The target is a DUF2958 domain-containing protein from Mesorhizobium, and the binder is an antibody Fv with a heavy chain (HC) and a light chain (LC), each numbered sequentially from 1.

Target: MIPIAQMEKLLENGRASAERGRSLDHFPVVRIISLDTGSEWLLSERSPHNDMLAFGAFFPGDGSVPLMGWVSIPGLIYNRSRAGRLLDFDPDYRPSKPIGAIAPEVRFVGEIPSKP

Starting design: VH: QVQLQHSGGGLEQPGGSLRISCAASGFTVRDYAMSWVRQAPGKGLQWVSTILADSGSTHYADSVRGRFTVSRDTSKNMVYLQMNSLRVEDTALYYCVKGDGQKFFWGQGTLVTVSS VL: DIQMTQSPATLSVSPGETVTLSCRASQSVGYLLAWYRHKAGQAPMILVSGASYRHSGAPARFSGSGYGTEFTLTITSLQSEDFAVYYCLQYEDDPWTFGQGTKVEVK

This is the structural model for those sequences.
Amino acid sequence: MIPIAQMEKLLENGRASAERGRSLDHFPVVRIISLDTGSEWLLSERSPHNDMLAFGAFFPGDGSVPLMGWVSIPGLIYNRSRAGRLLDFDPDYRPSKPIGAIAPEVRFVGEIPSKP
Amino acid sequence: QVQLQHSGGGLEQPGGSLRISCAASGFTVRDYAMSWVRQAPGKGLQWVSTILADSGSTHYADSVRGRFTVSRDTSKNMVYLQMNSLRVEDTALYYCVKGDGQKFFWGQGTLVTVSS
Amino acid sequence: DIQMTQSPATLSVSPGETVTLSCRASQSVGYLLAWYRHKAGQAPMILVSGASYRHSGAPARFSGSGYGTEFTLTITSLQSEDFAVYYCLQYEDDPWTFGQGTKVEVK
């Protein structure tokens, strides 16, 4: 689903953030879309301490306030196959600005949804 | 449970030396950026130094560069600040701070007084 | 170095009021902005980081917002322990820099 190059870039960003002791305002790397709900994930890091966790922004399909936090990568991939809901990796995603600039009104939480 | 316990504060003369310590529990100091922040009497907070996660690279405020050394002992889970060539202006309450993504954990502080 | 400017310098208010404190950075710090409360004789208490992430030990009446160069901390229904000095801190770049503080005092 997610190309190895993007998975490695997520980890590179996560290592930079972990070394600094803070989640830096990286450009997002991966965009995932729910075709069922219109929900969207922009992922910017993978944790070097648990490489199944990604950090990013979640945009609810209902237009409510975006959330920023951690999410299970297997959780995102798994939802594509189980509930008839399609979570698609966007192969053409080209970010133009840091993740915080894309969602300046984001609310930080500990964990963002892995289900749309 | 993250805990940061300070020790080593006290009274010293200008030109003297002192080492202050921060004992960490509930996490491994090597895995996080650890910082020293101080507050002089009647003044605001001032960042002093940081030792980065993993690499152990060190960074210092200009006012202490060349005089202070931050270090850690991973076997004892300790962070140290060696303060040499002390000045009256270094009089402050010194805090050890753990960085963790979007979270910061502060110790209780230890008082360093420099006077003749 | 990134300069942090807080306003107002002093705010005289009554208990139960809602107040908004401001912090401006000399250049963009993204969302890498924290707020602390400092009460005399106590360690600084972190309230907010990441501009809007309220720490678990911070009372729910505190909320932060902002991105880039302009940030606010809102305190609803002020309590007696809230009469203190509040600082913002940028941690986007080294050195970390702090605002000069806003003193919230009883009217």
């Amino acid at each position: 689903m997610i190309p190895i190059a993007q998975m490695e870039k997520l980890l590179e960003n996560g290592r930079a953030s972990a070394e600094r002791g803070r989640s830096l305002d990286h450009f997002p790397v991966v965009r995932i879309i729910s075709l069922d709900t219109g929900s969207e994930w922009l992922l910017s890091e993978r944790s070097p301490h648990n490489d199944m966790l990604a950090f990013g922004a979640f945009f609810p399909g209902d237009g409510s306030v975006p959330l920023m936090g951690w999410v299970s990568i297997p959780g995102l991939i798994y939802n594509r196959s189980r509930a008839g809901r399609l979570l698609d990796f966007d192969p053409d995603y080209r970010p133009s600005k840091p993740i915080g600039a894309i969602a300046p009104e984001v609310r930080f939480v500990g964990e963002i949804p892995s289900k749309p | 449970q993250v805990q940061l316990q300070h020790s080593g504060g006290g009274l010293e003369q200008p030109g003297g030396s002192l080492r202050i310590s921060c004992a960490a529990s509930g996490f491994t100091v090597r895995d996080y950026a650890m910082s020293w922040v101080r507050q002089a009497p009647g003044k605001g907070l001032q960042w002093v130094s940081t030792i980065l996660a993993d690499s152990g690279s060190t960074h210092y405020a200009d006012s202490v560069r060349g005089r202070f050394t931050v270090s850690r002992d991973t076997s004892k889970n300790m962070v140290y600040l060696q303060m040499n060539s002390l000045r009256v202006e270094d009089t402050a309450l010194y805090y050890c701070v753990k960085g963790d993504g979007q979270k910061f954990f502060w110790g209780q502080g230890t008082l360093v007084t420099v006077s003749s | 170095d990134i300069q942090m400017t807080q306003s107002p310098a002093t705010l005289s208010v009554s208990p139960g009021e809602t107040v908004t404190l401001s912090c401006r950075a000399s250049q963009s710090v993204g969302y890498l902005l924290a707020w602390y409360r400092h009460k005399a004789g106590q360690a600084p208490m972190i309230l907010v980081s990441g501009a809007s992430y309220r720490h678990s030990g911070a009372p729910a009446r505190f909320s932060g917002s902002g991105y880039g160069t302009e940030f606010t901390l809102t305190i609803t229904s002020l309590q007696s322990e809230d009469f203190a000095v509040y600082y913002c801190l940028q941690y986007e770049d080294d050195p970390w820099t702090f605002g000069q503080g806003t003193k919230v005092e009883v009217k």

The structures and the binding effects described here are all computed: reasonable guesses from a structure prediction model, with nothing measured.

### HC Q102→L / LC Y31→F

The first variant carried one edit in each chain. HC Q102, in CDR-H3, made a side-chain H-bond to the backbone of target S23 and packed on target F108. LC Y31, in CDR-L1, H-bonded to the backbone of target S23 and L24 while its ring lay against D25, M68, G100 and F108. Both edits gave up polar groups for greasier side chains.

This variant is predicted to bind better than the starting design, so it became the parent. HC L102 now packed on target F55 and F108, and LC F31 kept most of the old ring contacts. The H-bonds from both side chains were gone, but HC D54 and S55 gained backbone H-bonds to target E19. A likely reason is that nonpolar side chains suit the aromatic surface around F55 and F108, though the two edits were never separated.

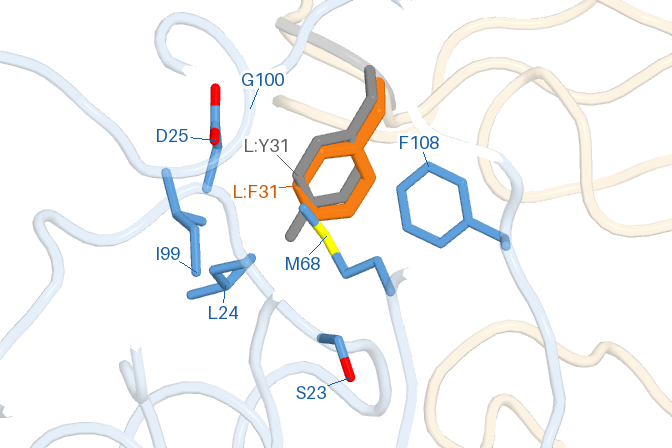
Close-up of LC Y31→F, with the old side chain in gray, the new one in orange and target residues S23, L24, D25, M68, I99, G100 and F108 in blue. Each close-up shows one of several predicted models, with close polar atoms joined by dashes; the text goes by what most predictions agree on, which may be fewer bonds.

### HC G56→S / HC D100→H

Both edits were in the heavy chain. G56, in CDR-H2, had no steady contact with the target. D100, in CDR-H3, paired with target G21 backbone to backbone, so its side chain was not part of that bond.

The variant is predicted to bind worse, and the parent stayed. H100 still made the backbone pairing with G21, and S56 touched nothing steadily. The only listed loss was LC Y53's packing on target V109. That is thin evidence, and the contacts do not really explain the drop.

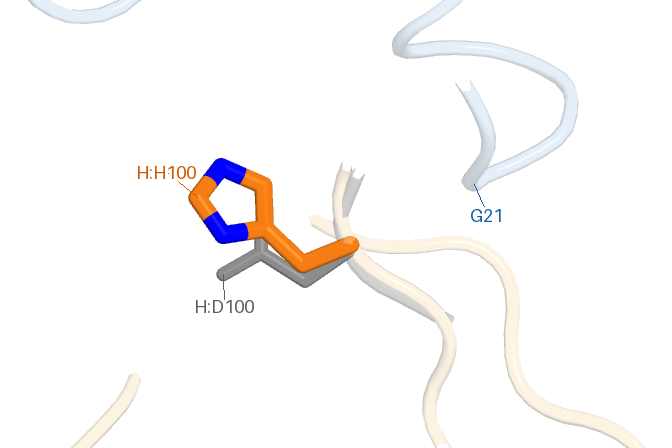
Close-up of HC D100→H, with target residue G21.

### HC D31→Q / HC G99→T

D31, in CDR-H1, packed on target H49. G99, near the start of CDR-H3, made only marginal contact with target G21. One edit removed a charge; the other added a small polar side chain.

Binding is predicted to be about the same, so the parent was kept. Q31 still packed on H49, and T99 gained both packing on G21 and a side-chain H-bond to its backbone. Meanwhile LC F31 lost its contact with target L24, and LC L32 its contact with R22. Gains and losses may simply have offset each other.

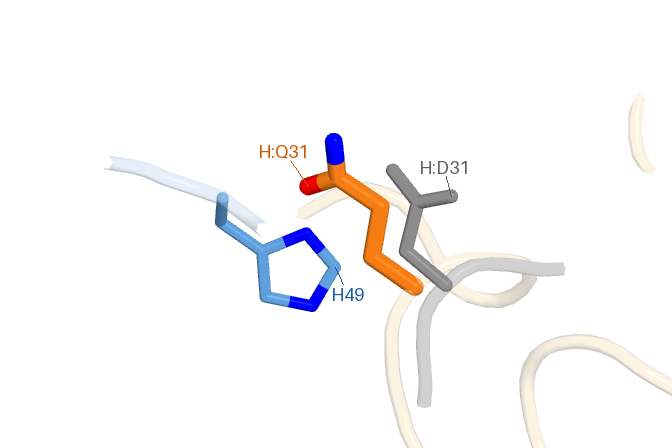
Close-up of HC D31→Q, with target residue H49.

### HC S55→D / HC G99→N

In the parent, S55 in CDR-H2 held target E19 twice, with a backbone H-bond and a side-chain H-bond. G99 was still only grazing target G21. The edits put an acid at 55 and an amide at 99.

This variant is predicted to bind far worse; the parent remained. The model could not place the antibody on the target with any confidence, so there are no new contacts to read. Negative D55 facing negative E19 would be expected to repel, which makes it the likelier culprit, but the pair was not split.

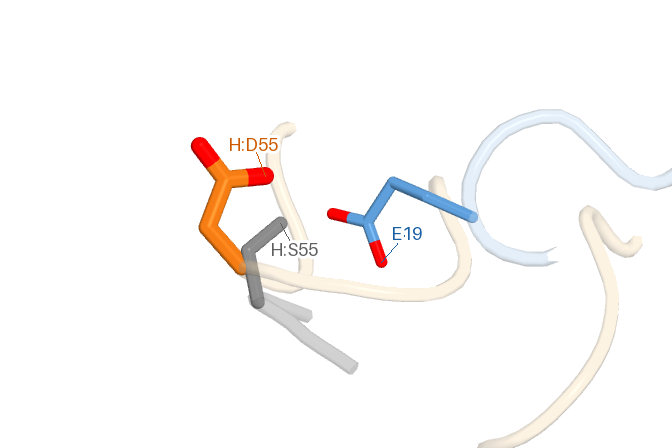
Close-up of HC S55→D, laid onto the earlier design's pose, with target residue E19.

### LC F31→Q / LC L32→I

These neighbors sit in CDR-L1. F31 packed on target S23, L24, D25, G100 and F108, while L32 packed on R22 and L24. The first edit swapped an aromatic ring for a polar amide; the second only changed the shape of an aliphatic side chain.

The outcome is predicted to be far worse, and the parent was retained. Again no trustworthy placement came out of the model. Losing the ring beside F108 is the more drastic change chemically, so it probably mattered more, although the variant cannot prove it.

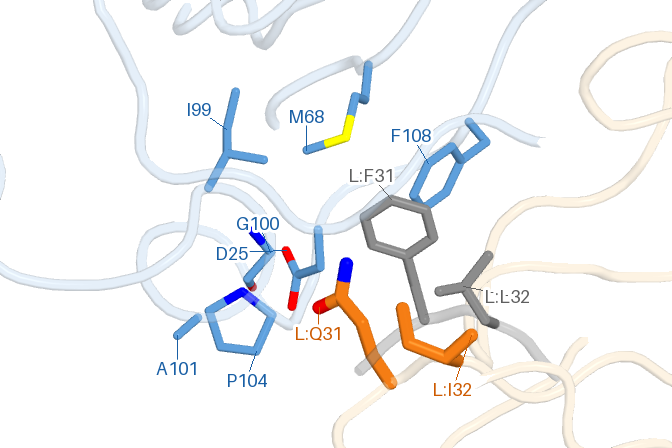
Close-up of LC F31→Q / LC L32→I, laid onto the earlier design's pose, with target residues D25, M68, I99, G100, A101, P104 and F108.

### HC Y32→K / LC W96→Y

HC Y32, in CDR-H1, packed on target H49. LC W96, in CDR-L3, came only marginally near target R22. Here a tyrosine became a flexible, positively charged lysine, and a tryptophan became a smaller aromatic.

This variant is predicted to bind far worse, leaving the parent in place. The predicted complex was too uncertain to yield contacts. Lysine cannot offer H49 the aromatic face that tyrosine did, which may be part of the reason; the share due to W96→Y is unknown.

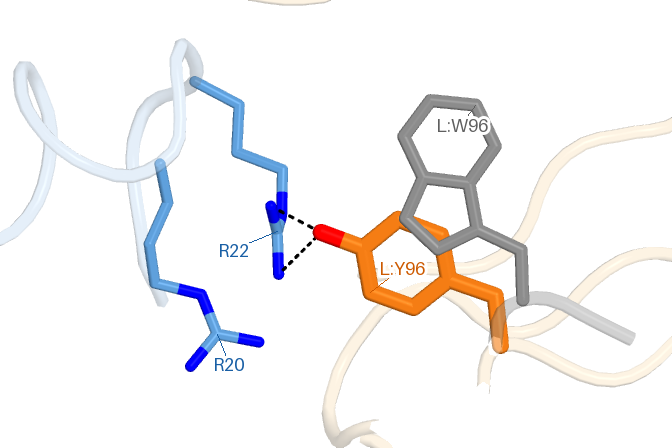
Close-up of LC W96→Y, with target residues R20 and R22.

### HC A33→F / HC A53→Q

Two small residues were enlarged. A33, in CDR-H1, packed on target R20. A53, in CDR-H2, packed on target E19 and paired with it backbone to backbone.

The variant is predicted to bind far worse, so nothing was carried forward. The model lost its confident placement of the antibody. Both edits added bulk where an alanine had sat against the target, and crowding is the plain inference, with no way here to tell which edit did more harm.

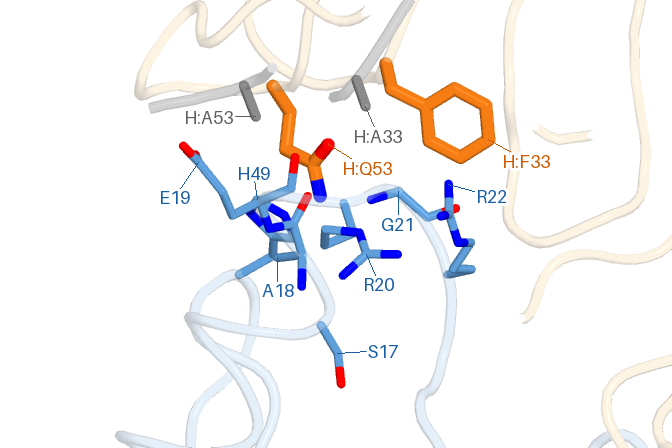
Close-up of HC A33→F / HC A53→Q, laid onto the earlier design's pose, with target residues S17, A18, E19, R20, G21, R22 and H49.

### LC E92→R / LC D94→T

Both positions are in CDR-L3, and both acids lay at the fringe of target R22 in the parent. The edits replaced one with a basic residue and the other with a neutral one.

Binding is predicted to be far worse, and the parent held. No dependable interface was modelled. Together the edits took away two negative charges near R22 and added a positive one, so charge repulsion is a reasonable suspect.

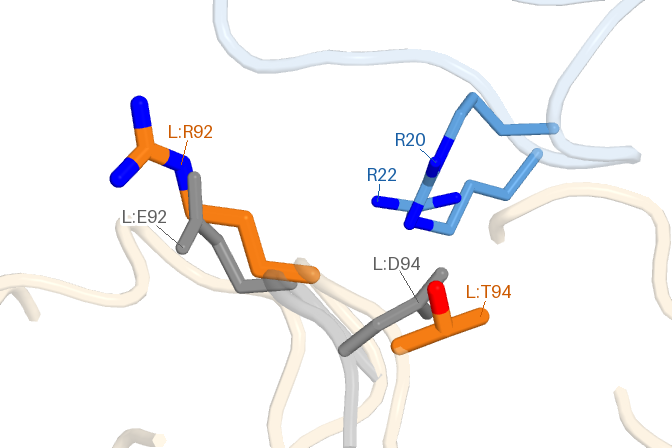
Close-up of LC E92→R / LC D94→T, with target residues R20 and R22.

### HC L102→E

This was a single edit, at the CDR-H3 position changed in the first variant. L102 packed on target F55 and F108, and the edit put a negative charge there.

It is predicted to bind far worse, so the parent kept its leucine. The antibody's position on the target became unclear. Because nothing else changed, the drop belongs to this edit: a charged side chain is likely a poor match for two phenylalanines.

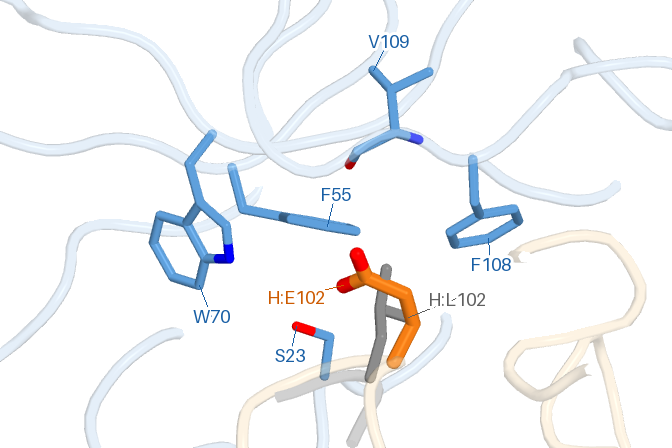
Close-up of HC L102→E, with target residues S23, F55, W70, F108 and V109.

### LC L32→N / LC E92→D

L32, in CDR-L1, packed on target R22 and L24. E92, in CDR-L3, was marginal to R22. The edits made position 32 polar and shortened the acid at 92 while keeping its charge.

This variant is predicted to bind better and became the new parent. N32 packed on target S23 and H-bonded to its backbone through the side chain, while D92 made a backbone H-bond to R22. LC F31 gained M68 but lost S23 and L24, and HC G101 lost a backbone pairing with S23. The new polar contacts plausibly outweighed those losses, but the credit is shared.

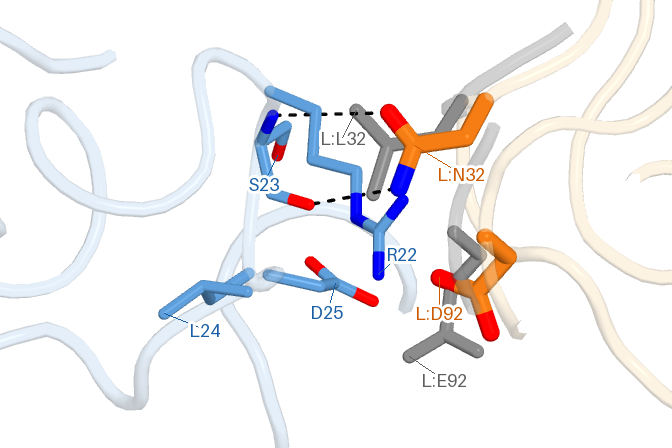
Close-up of LC L32→N / LC E92→D, with target residues R22, S23, L24 and D25.

### HC L52→I / LC Y53→F

HC L52, in CDR-H2, packed on target E19, and LC Y53, in CDR-L2, packed on target F108. Both edits were conservative: one aliphatic for another, and a tyrosine stripped of its hydroxyl.

Even so, the variant is predicted to bind worse, and the parent stayed. I52 still packed on E19, but F53 had no steady contact with the target. HC D54 and S55 also lost their H-bonds to E19. The drop fits that loss of polar contacts, though which edit caused it is unclear.

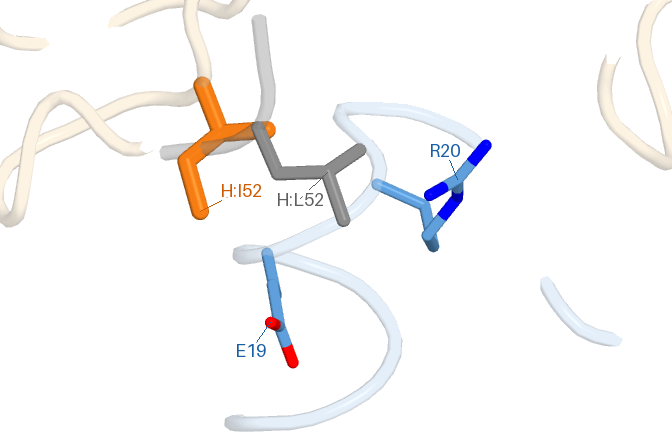
Close-up of HC L52→I, with target residues E19 and R20.

### HC L102→E / LC D92→Y

The glutamate at HC 102 was tried again in the newer parent, where L102 packed on target F108. It came with an edit at LC D92, whose backbone H-bonded to target R22.

The pair is predicted to bind far worse, so the parent was unchanged. This time there were contacts to read: E102 only brushed S23 and W70, while Y92 kept the backbone H-bond to R22. LC F31 regained S23 and D25, but N32 no longer packed on S23. The lost packing on F108 agrees with what L102→E did alone.

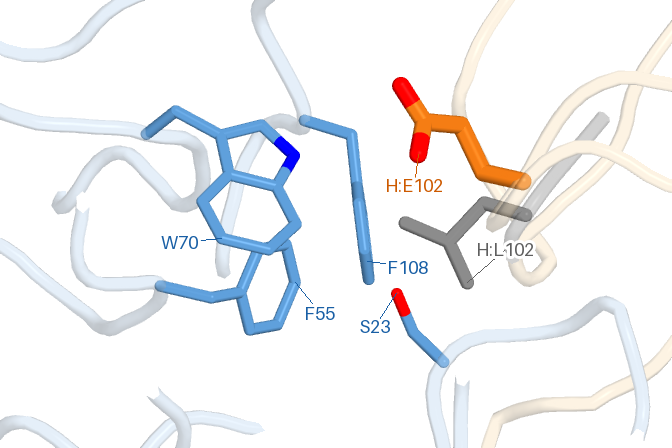
Close-up of HC L102→E, with target residues S23, F55, W70 and F108.

### HC D54→N / LC D92→Y

HC D54, in CDR-H2, made a backbone H-bond to target E19, and LC D92 made one to target R22. Both edits removed a negative charge.

This variant is predicted to bind worse, and the parent carried on. N54 had no steady contact, and neighboring S55 lost its backbone H-bond to E19. Y92 still held R22 through its backbone, but LC F31 lost M68 and N32 lost its packing on S23. HC G101 regained its pairing with S23, evidently not enough to compensate. Removing an acid near R22 may have contributed.

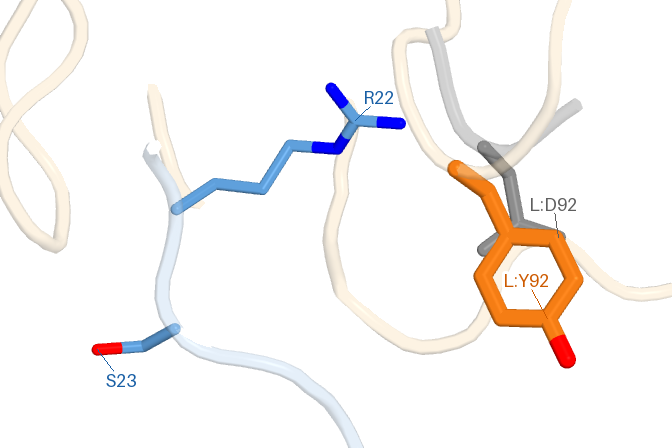
Close-up of LC D92→Y, with target residues R22 and S23.

### HC A53→E

This edit stood alone. A53, in CDR-H2, packed on target E19 and paired with it backbone to backbone; the edit made it long and negative.

It is predicted to bind far worse, so alanine stayed in the parent. The model found no reliable way to seat the variant. Added size and like charge beside E19 both point the same way, and no second edit shares the blame.

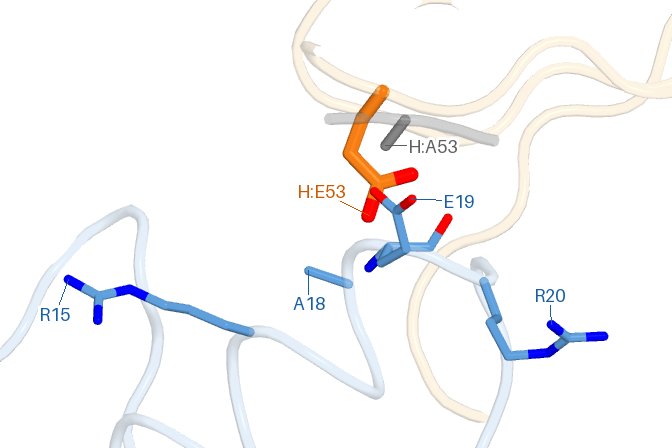
Close-up of HC A53→E, laid onto the earlier design's pose, with target residues R15, A18, E19 and R20.

### HC G101→Q

G101, in CDR-H3, offered no side chain, only a backbone-to-backbone H-bond with target G21. The edit gave it a long, neutral, polar one.

This variant is predicted to bind far better than the parent and replaced it. The G21 bond at this position was gone, but Q101 packed on target S17, S23, F55 and W70 and H-bonded to E45. HC A53 added a backbone H-bond to E19, HC L102 reached G110, and LC N32 traded packing on S23 for R22. The likely reason is that glutamine can both cover nonpolar surface and satisfy a polar partner.

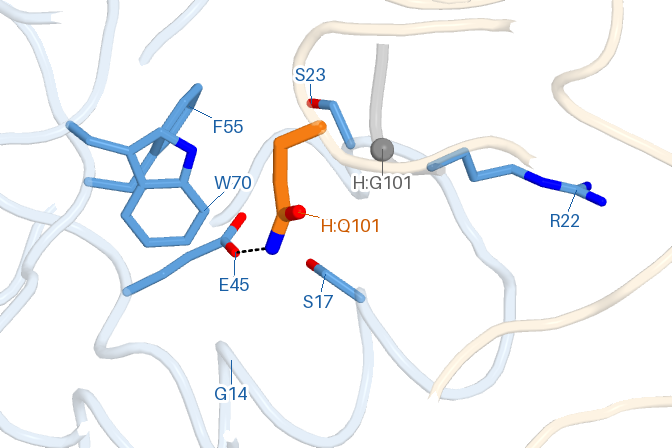
Close-up of HC G101→Q, with target residues G14, S17, R22, S23, E45, F55 and W70.

### The best design and what this target wants

That last variant is the overall best, and is predicted to bind far better than the starting design. It carries HC G101→Q / HC Q102→L / LC Y31→F / LC L32→N / LC E92→D.

Final design: VH: QVQLQHSGGGLEQPGGSLRISCAASGFTVRDYAMSWVRQAPGKGLQWVSTILADSGSTHYADSVRGRFTVSRDTSKNMVYLQMNSLRVEDTALYYCVKGDQLKFFWGQGTLVTVSS VL: DIQMTQSPATLSVSPGETVTLSCRASQSVGFNLAWYRHKAGQAPMILVSGASYRHSGAPARFSGSGYGTEFTLTITSLQSEDFAVYYCLQYDDDPWTFGQGTKVEVK

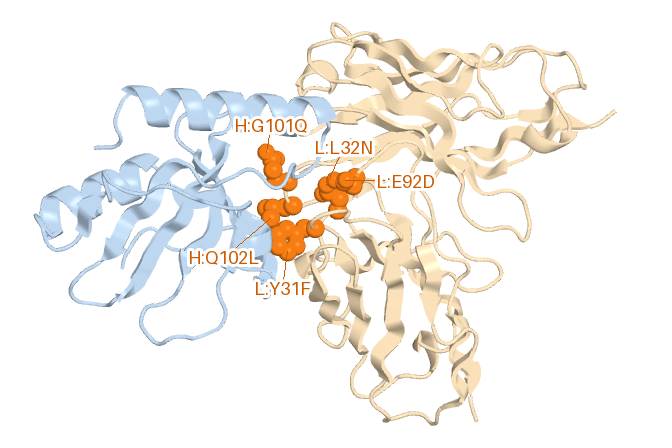
The whole final complex, with the target in pale blue, the binder in pale orange and the side chains that differ from the start as orange spheres.

The predictions favor a CDR-H3 tip that does two jobs. HC 101 wants a long, neutral, polar side chain that spreads over F55 and W70 and reaches E45, while HC 102 wants a nonpolar one against F55 and F108. Glutamate at 102 failed both alone and in company.

Around target E19, the predictions favor keeping CDR-H2 compact: alanine at HC 53, where glutamate alone was enough to spoil the model, and serine at HC 55. Extra acid facing E19 looks risky, yet D54, which bonds through its backbone, is probably best left alone, since its change to asparagine came in a losing pair.

On the light chain, an aromatic at 31 appears to suit the surface around M68, G100 and F108, and asparagine at 32 can bond to the backbone of S23. Near target R22, an acid at LC 92 looks preferable to a basic or aromatic residue. These light-chain lessons are less certain, because every edit there was tested alongside another.